A phenylalanine in a loop of the target, flanked by short strands and close to a helix, was the most distinctive residue of this site. The target was a NO VEIN C-terminal domain-containing protein from Corynebacterium nuruki, possibly one domain of it, and the binder was a 94-residue helical minibinder. All structures and binding outcomes here were computational predictions, and none was measured.

Target sequence: MQPDPDRRLAVERFSVDVAMDYYRNRGWTVRELQKPFDLNCTRGSESLHVEVKGTAGMPGTVNLTPNEVDHAWKHRTDLFIVYDIRLQDNPDEGPDAPRYIGTFGVPVLIPGWRPDKSDISVRSLTYRVPWDQAEDLIDDASRTSAQS

Starting binder sequence: MKLTKEEHLQAIKKVAEEAEKRGKLTEEDKRELRSHSALLLTWVVNPEQLEELLKEIIEVLGLGGLAKFFIAFLKEEMPKFYKAFMKVYEEEKK

Predicted starting complex, target first:
């Protein structure tokens, strides 16, 4: 993962722009969803959702949220990846101009993407604590107190 | 933001020229050629446009030494592209 927020933004912006051009060239009307990096494509009565992943690194793993995995099983979805993205300083210094822009990368596509559990590794977990099963430490001390 | 089609074509030429000066393709050369080639393909949606793109690449590289470096790259790294490129390249040599 790119630790610099300005570089992360530029990587994401470039990968989305490449994906948008790819689908528009193929006759899709493309709209970014509520987050700027997921696409809703329509063409006549067809609908297609696109998950876009960009990285400055070489081919490897991508991070998925549980919602992205669930969405890919519920809706027609492509996974569009742009890897090896390189950035340069933005020559345009307007007040809203991004610090960096992408100039490089390799687009690849998994059409009709259904993320198989065998291809997924758990990166981290959220544990919902059953607080009603927890004991106060005073309870433990009361049971095990020793007489001096 | 993104490079134009012509800028991608000129970048391929430049990488091939530098490779020719060195006498070999480096791993960096291969990364650059792969990126420009893959990004150029985003504009290609039918066989006619593919043939046009391949001819444009031949136009910037010529049919000699620069093209040989690009062909070696394609053969190793992008074999489907290689197959399509060689069909057009051999026809242009006639």
């Amino acid at each position: 993962m790119q630790p610099d927020p300005d570089r992360r933004l530029a990587v994401e912006r470039f990968s989305v722009d490449v994906a948008m051009d790819y689908y528009r060239n193929r006759g899709w009307t493309v709209r970014e969803l509520q987050k700027p990096f997921d696409l809703n494509c329509t063409r006549g009565s067809e609908s297609l959702h696109v998950e876009v992943k960009g990285t400055a690194g070489m081919p490897g793993t991508v991070n998925l949220t549980p919602n992205e995995v669930d969405h890919a099983w519920k809706h027609r979805t492509d996974l569009f990846i742009v890897y090896d993205i390189r950035l340069q300083d933005n020559p345009d210094e307007g007040p809203d101009a991004p610090r960096y822009i992408g100039t490089f990368g390799v687009p690849v596509l998994i059409p009709g993407w259904r993320p198989d559990k065998s291809d997924i590794s758990v990166r981290s977990l959220t544990y919902r604590v059953p607080w009603d099963q927890a004991e106060d430490l005073i309870d433990d001390a009361s049971r095990t107190s020793a007489q001096s | 933001m993104k490079l134009t089609k012509e800028e991608h074509l000129q970048a391929i030429k430049k990488v091939a020229e530098e490779a020719e000066k060195r006498g070999k393709l480096t791993e960096e050369d291969k990364r650059e050629l792969r990126s420009h080639s893959a990004l150029l393909l985003t504009w290609v949606v039918n066989p006619e446009q593919l043939e046009e793109l391949l001819k444009e690449i031949i136009e910037v590289l010529g049919l000699g030494g620069l093209a040989k470096f690009f062909i070696a790259f394609l053969k190793e790294e992008m074999p489907k592209f290689y197959k399509a490129f060689m069909k057009v390249y051999e026809e242009e040599k006639k």

The starting binder laid its second helix across that phenylalanine, target Phe104, and the neighbouring Gly105, Val106 and Pro107. Each trial made substitutions in the incumbent, the best design up to that point, and was compared with it.

## Trial 1: positions 35 and 44

Ser35Val with Val44Asp scored far below the starting design, and the complex could not be modelled reliably. Binder Ser35, in helix 2, had rested against target Phe104 and hydrogen-bonded to the Gly105 backbone. Valine is branched and lacks a hydroxyl, so it may have fitted poorly. Aspartate also added a charge to the binder loop whose backbone bonded to target Arg26, and either change could have been responsible.

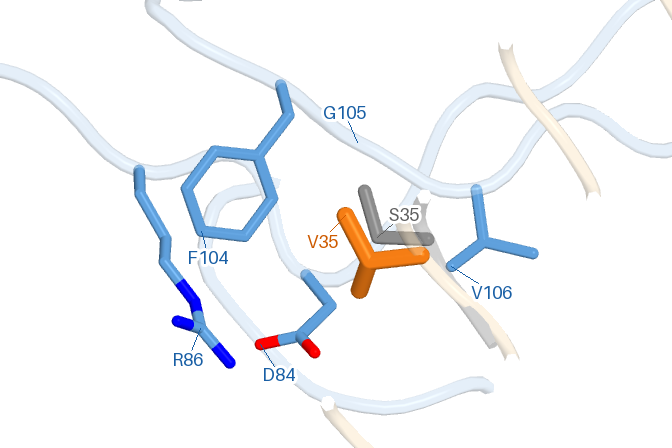
Ser35Val near target Phe104, Gly105 and Val106, with the old side chain gray, the new one orange and target residues blue. The close-ups each come from a single predicted structure, whose polar contacts are dashed; some don't hold up in repeat predictions, and the text doesn't count them.

## Trial 2: positions 81 and 92

Phe81Leu with Glu92Lys was predicted to bind more tightly and became the incumbent. Both positions lay in binder helix 5 and made no lasting target contact before or after. Elsewhere, binder Met1 gained a backbone-to-backbone hydrogen bond with target Gly102. Any effect was presumably indirect, and neither substitution could be credited alone.

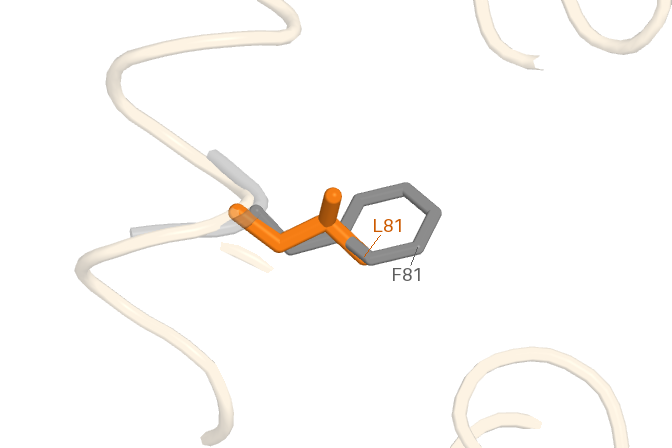
Phe81Leu, with no target residue near enough to be drawn.

## Trial 3: positions 28 and 35

Glu28Gln with Ser35Asp came out far behind in the prediction, with no dependable binding arrangement. Glutamine removed the charge behind binder Glu28's salt bridge to target Arg86. Aspartate put a charge where serine had met target Phe104 and the Gly105 backbone, a potentially costly place to shed its surrounding water.

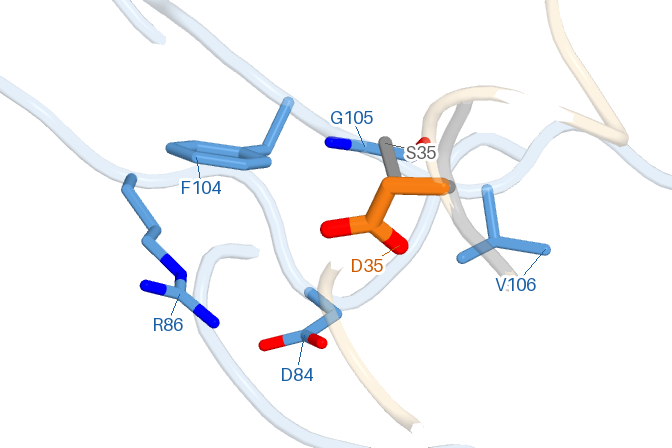
Ser35Asp, laid onto the earlier design's pose, near target Phe104, Gly105 and Val106.

## Trial 4: positions 18 and 43

Glu18Lys with Trp43Phe scored about level with the incumbent and was not kept. Binder position 18, in helix 1, had no persistent target contact with either charge. At the end of helix 2, both tryptophan and phenylalanine only grazed target Asn25, consistent with a peripheral position.

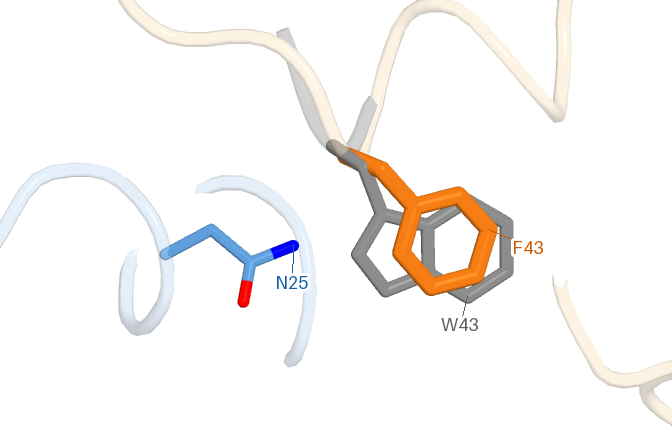
Trp43Phe beside target Asn25.

## Trial 5: positions 28 and 34

Glu28Ile with Arg34Tyr made binding much less likely, by the model, which could not place the binder with confidence. Isoleucine could not reproduce the salt bridge to target Arg86. Tyrosine put a rigid ring where flexible binder Arg34 had leaned on target Val106. Both losses were plausible causes.

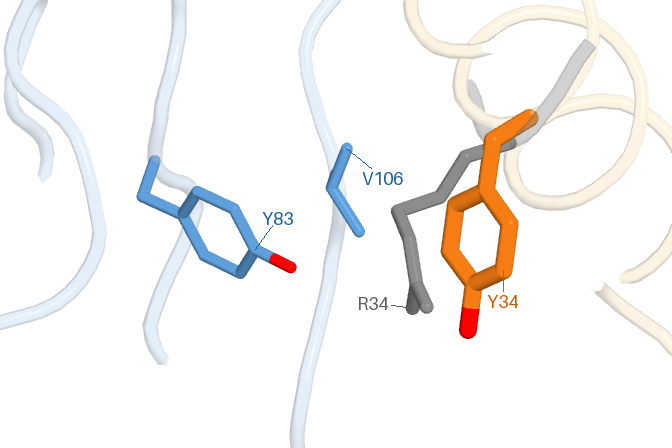
Arg34Tyr near target Tyr83 and Val106.

## Trial 6: positions 39 and 42

Leu39Tyr with Thr42Trp was predicted to bind far more weakly. Binder Leu39 had nestled among target Val18, Phe104 and Pro107; tyrosine left Val18 and hydrogen-bonded to the Phe104 backbone. Binder Thr42 had touched target Tyr22 and formed backbone hydrogen bonds with Asn25 and Arg26. Tryptophan kept Tyr22 and reached Val18 and Asp21, but lost those bonds.

Binder Arg31 picked up target Met58, while binder Met1 and Lys2 lost target Ile101 and Asp17, respectively. The two large rings may have shifted the binder out of its seat.

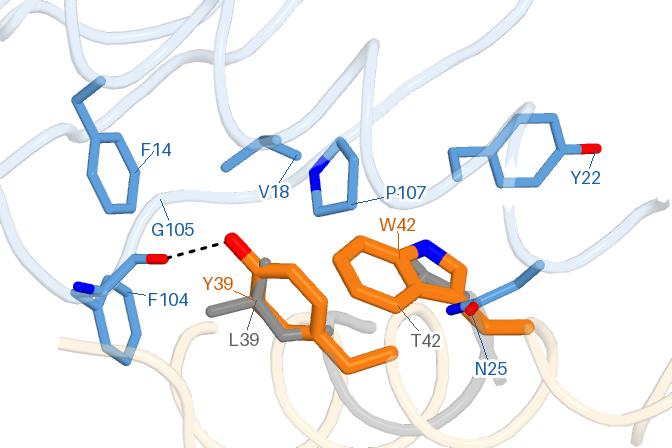
Thr42Trp and Leu39Tyr among target Val18, Tyr22, Asn25, Phe104 and Pro107.

## Trial 7: positions 39 and 41

Leu39Phe with Leu41Glu left predicted binding essentially unchanged, and the incumbent stood. Binder Phe39 kept target Val18 and Pro107 and exchanged Phe104 for Phe14 and Gly105, so the hydrophobic patch could apparently accommodate a ring. Binder position 41 only brushed target Arg26, and glutamate formed no salt bridge with it. Binder Lys2 lost its contact with target Asp17.

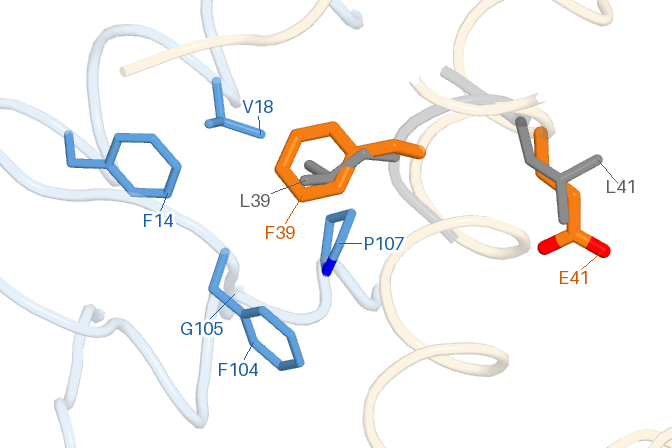
Leu39Phe and Leu41Glu, with target Phe14, Val18, Phe104, Gly105 and Pro107.

## Trial 8: positions 28 and 31

Glu28Tyr with Arg31Lys scored far below the incumbent. Binder Tyr28 lay against target Arg86 without replacing the salt bridge. Binder Arg31 had paired with target Asp84, despite the like charge of nearby Arg86, whereas lysine scarcely reached Asp84 or Met58. Positive charge alone seemed insufficient, perhaps because arginine's longer reach and broad tip were needed. Binder Met1 also lost its bond to target Gly102, and binder Leu39 lost target Phe104.

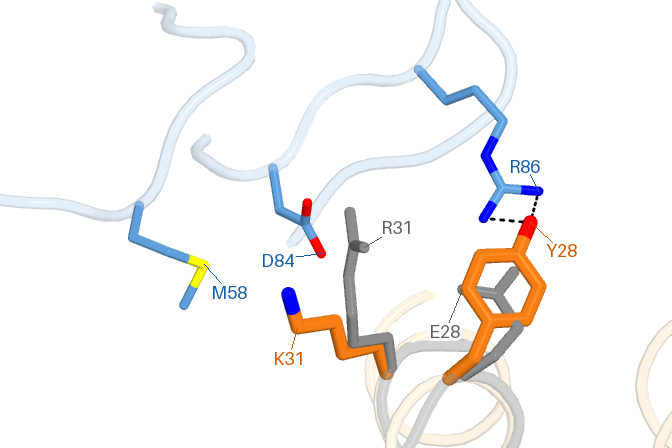
Arg31Lys and Glu28Tyr facing target Met58, Asp84 and Arg86.

## Trial 9: positions 28 and 31

Glu28Asn with Arg31Gln fell far behind in the prediction. Both new amides hydrogen-bonded to target Arg86, but the salt bridges to Arg86 and Asp84 were gone. Neutral hydrogen bonds appeared to be a poor replacement, even with the arginine-to-arginine repulsion removed. Binder Leu39 gained target Phe14, while binder Met1 came away from target Ile101 and Gly102.

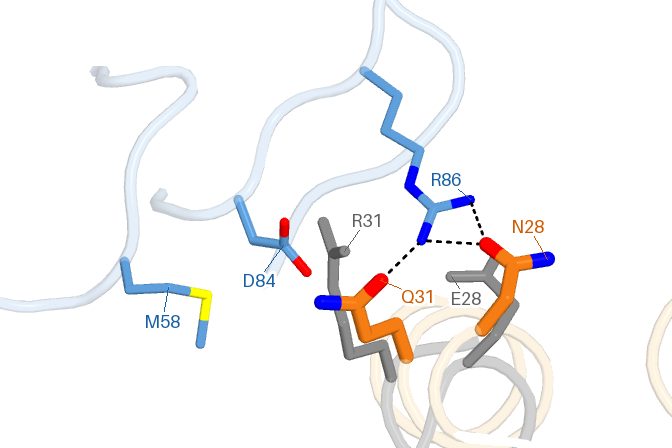
Arg31Gln and Glu28Asn with target Met58, Asp84 and Arg86.

## Trial 10: positions 35 and 39

With Ser35Val and Leu39Phe, binding was far less likely by the model, and no trustworthy pose emerged. Phenylalanine had been tolerated at binder position 39 in trial 7, whereas valine at 35 had accompanied a similar collapse in trial 1. Suspicion therefore fell on the loss of the small serine that bonded to target Gly105, although that change was never tested alone.

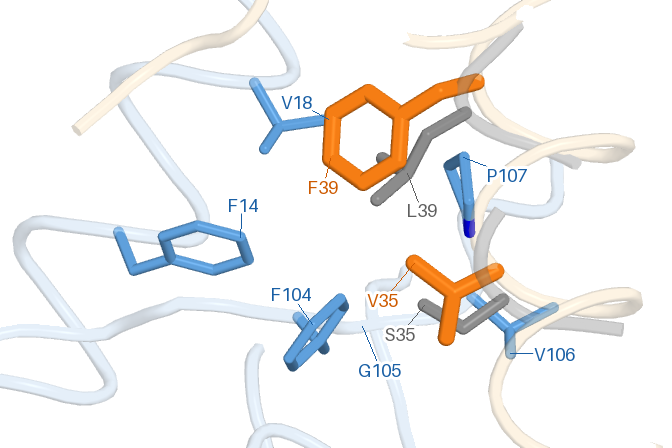
Leu39Phe and Ser35Val near target Phe14, Val18, Phe104, Gly105 and Pro107.

## Trial 11: positions 39 and 42

Leu39Phe with Thr42Phe was predicted to bind more weakly. Binder Phe39 retained target Val18 and Pro107 but not Phe104. Binder Phe42 spread over target Val18, Asp21, Tyr22 and Pro107, keeping the backbone bond to Arg26 and losing that to Asn25. Binder Leu41 gained a backbone bond to target Arg26, binder Arg31 reached target Met58, and binder Lys2 lost target Asp17. As in trial 6, two rings may have crowded the same patch.

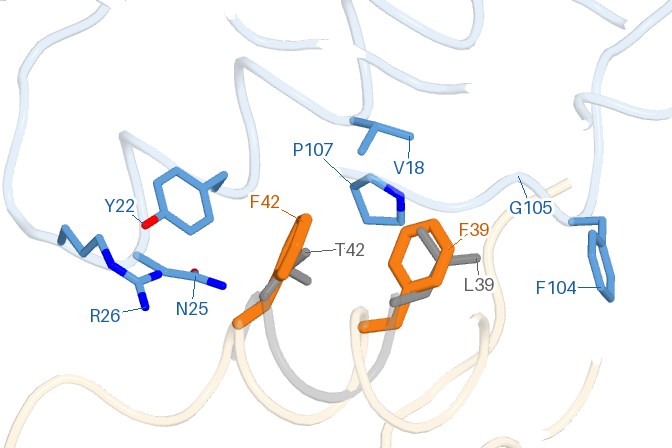
Thr42Phe and Leu39Phe among target Val18, Tyr22, Asn25, Arg26 and Pro107.

## Trial 12: positions 38 and 39

Ala38Arg with Leu39Val scored far below the incumbent and left the binder's placement uncertain. Binder Ala38 had sat against target Pro107, where a long, charged arginine may have lacked room. Valine, shorter than leucine, may also have failed to span target Val18, Phe104 and Pro107. The two effects could not be separated.

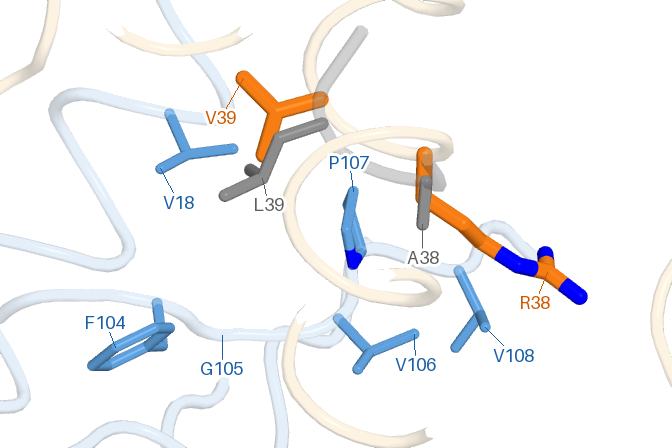
Leu39Val and Ala38Arg near target Val18, Phe104, Val106 and Pro107.

## Trial 13: positions 43 and 44

Trp43Phe with Val44Pro came out ahead in the prediction, and both were carried forward. Binder Phe43 only skimmed target Asn25, as tryptophan had, and binder Pro44 preserved the backbone bond to target Arg26. Binder Lys2 gained contact with target Val18. Since Trp43Phe had been part of a neutral pair in trial 4, proline was the likelier contributor, possibly by stiffening the loop after helix 2. This remained an inference.

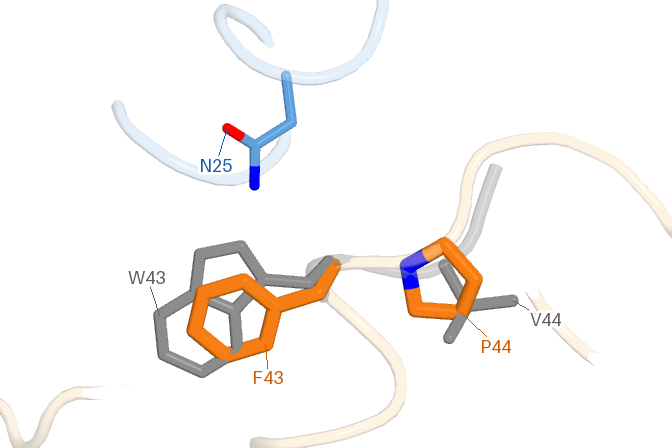
Val44Pro and Trp43Phe near target Asn25.

## Trial 14: positions 39 and 44

Leu39Phe with Pro44Val scored below the new incumbent. Binder Phe39 added target Phe14 and Gly105 to leucine's partners, Val18 and Pro107, and binder Val44 kept the backbone bond to target Arg26. However, binder Lys2, His36 and Ala38 lost target Asp17, Phe104 and Val106, respectively. The result fitted a benefit from proline, though the larger ring at 39 could also have disturbed the fit.

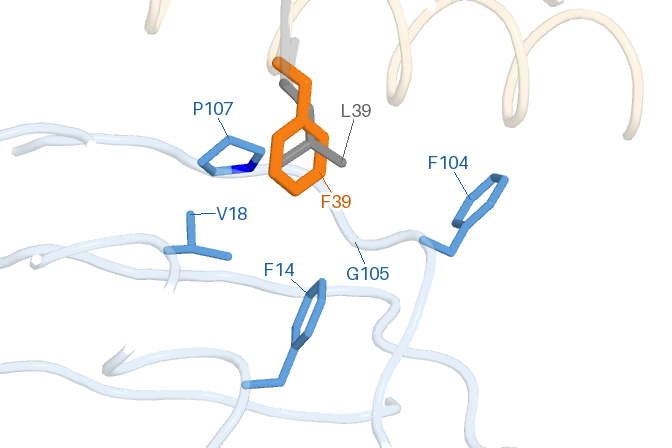
Leu39Phe among target Phe14, Val18, Phe104, Gly105 and Pro107.

## Trial 15: positions 39 and 43

Leu39Ile with Phe43Tyr was predicted to bind much more weakly. Binder Ile39 kept target Pro107 but traded Val18 for Phe104 and Gly105, while binder Tyr43 stayed at the fringe of target Asn25. Binder Glu32 gained a salt bridge to target Arg86 and binder Ser35 closed against target Gly105, but binder Met1 lost its bond to target Gly102. Isoleucine's branching near the backbone may have cost it the reach to Val18.

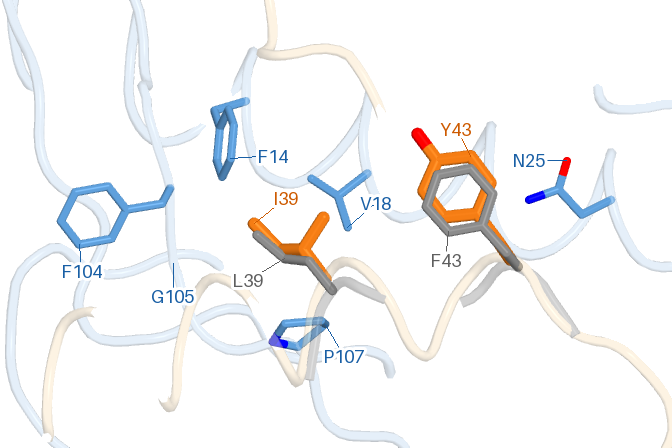
Leu39Ile and Phe43Tyr with target Phe14, Val18, Asn25, Phe104 and Pro107.

## The final design and the target's preferences

The design from trial 13 was the best overall, carrying Trp43Phe, Val44Pro, Phe81Leu and Glu92Lys. It scored far above the starting design, and its interface was predicted with confidence.

Final binder sequence: MKLTKEEHLQAIKKVAEEAEKRGKLTEEDKRELRSHSALLLTFPVNPEQLEELLKEIIEVLGLGGLAKFFIAFLKEEMPKLYKAFMKVYEEKKK

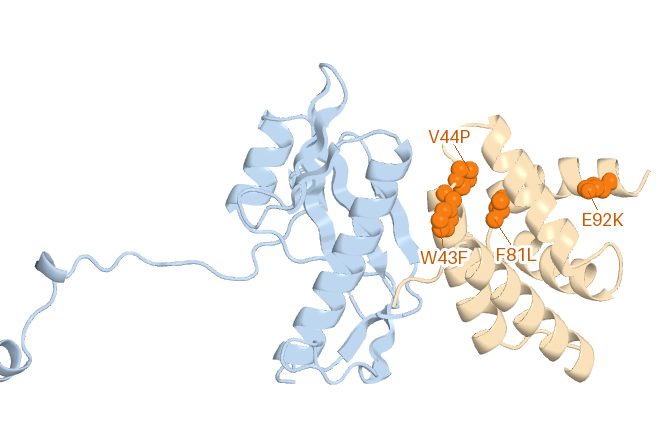
The whole final complex, with the target pale blue, the binder pale orange and side chains that differ from the start as orange spheres.

Because substitutions came in pairs, preferences at single positions were inferred. The predictions favored keeping the contact face of binder helix 2. Its charged end was best served by Glu28 opposite target Arg86 and Arg31 opposite target Asp84. Its centre suited small residues, with Ser35 bonding to the target Gly105 backbone and Ala38 against target Val106 and Pro107. Leucine suited binder position 39, bridging target Val18 and Pro107; phenylalanine was at best neutral.

The predictions also favored compact binder Thr42 beside target Tyr22, followed by a loop with Pro44, preserving backbone bonds to target Asn25 and Arg26. The best design also held binder Met1 against target Ile101 and Gly102, and binder Lys2 in a salt bridge with target Asp21. Changes to avoid, by the model, were removing the charge at binder position 28, replacing Arg31, enlarging 35 or 38, putting valine or isoleucine at 39, and placing aromatic rings at both 39 and 42.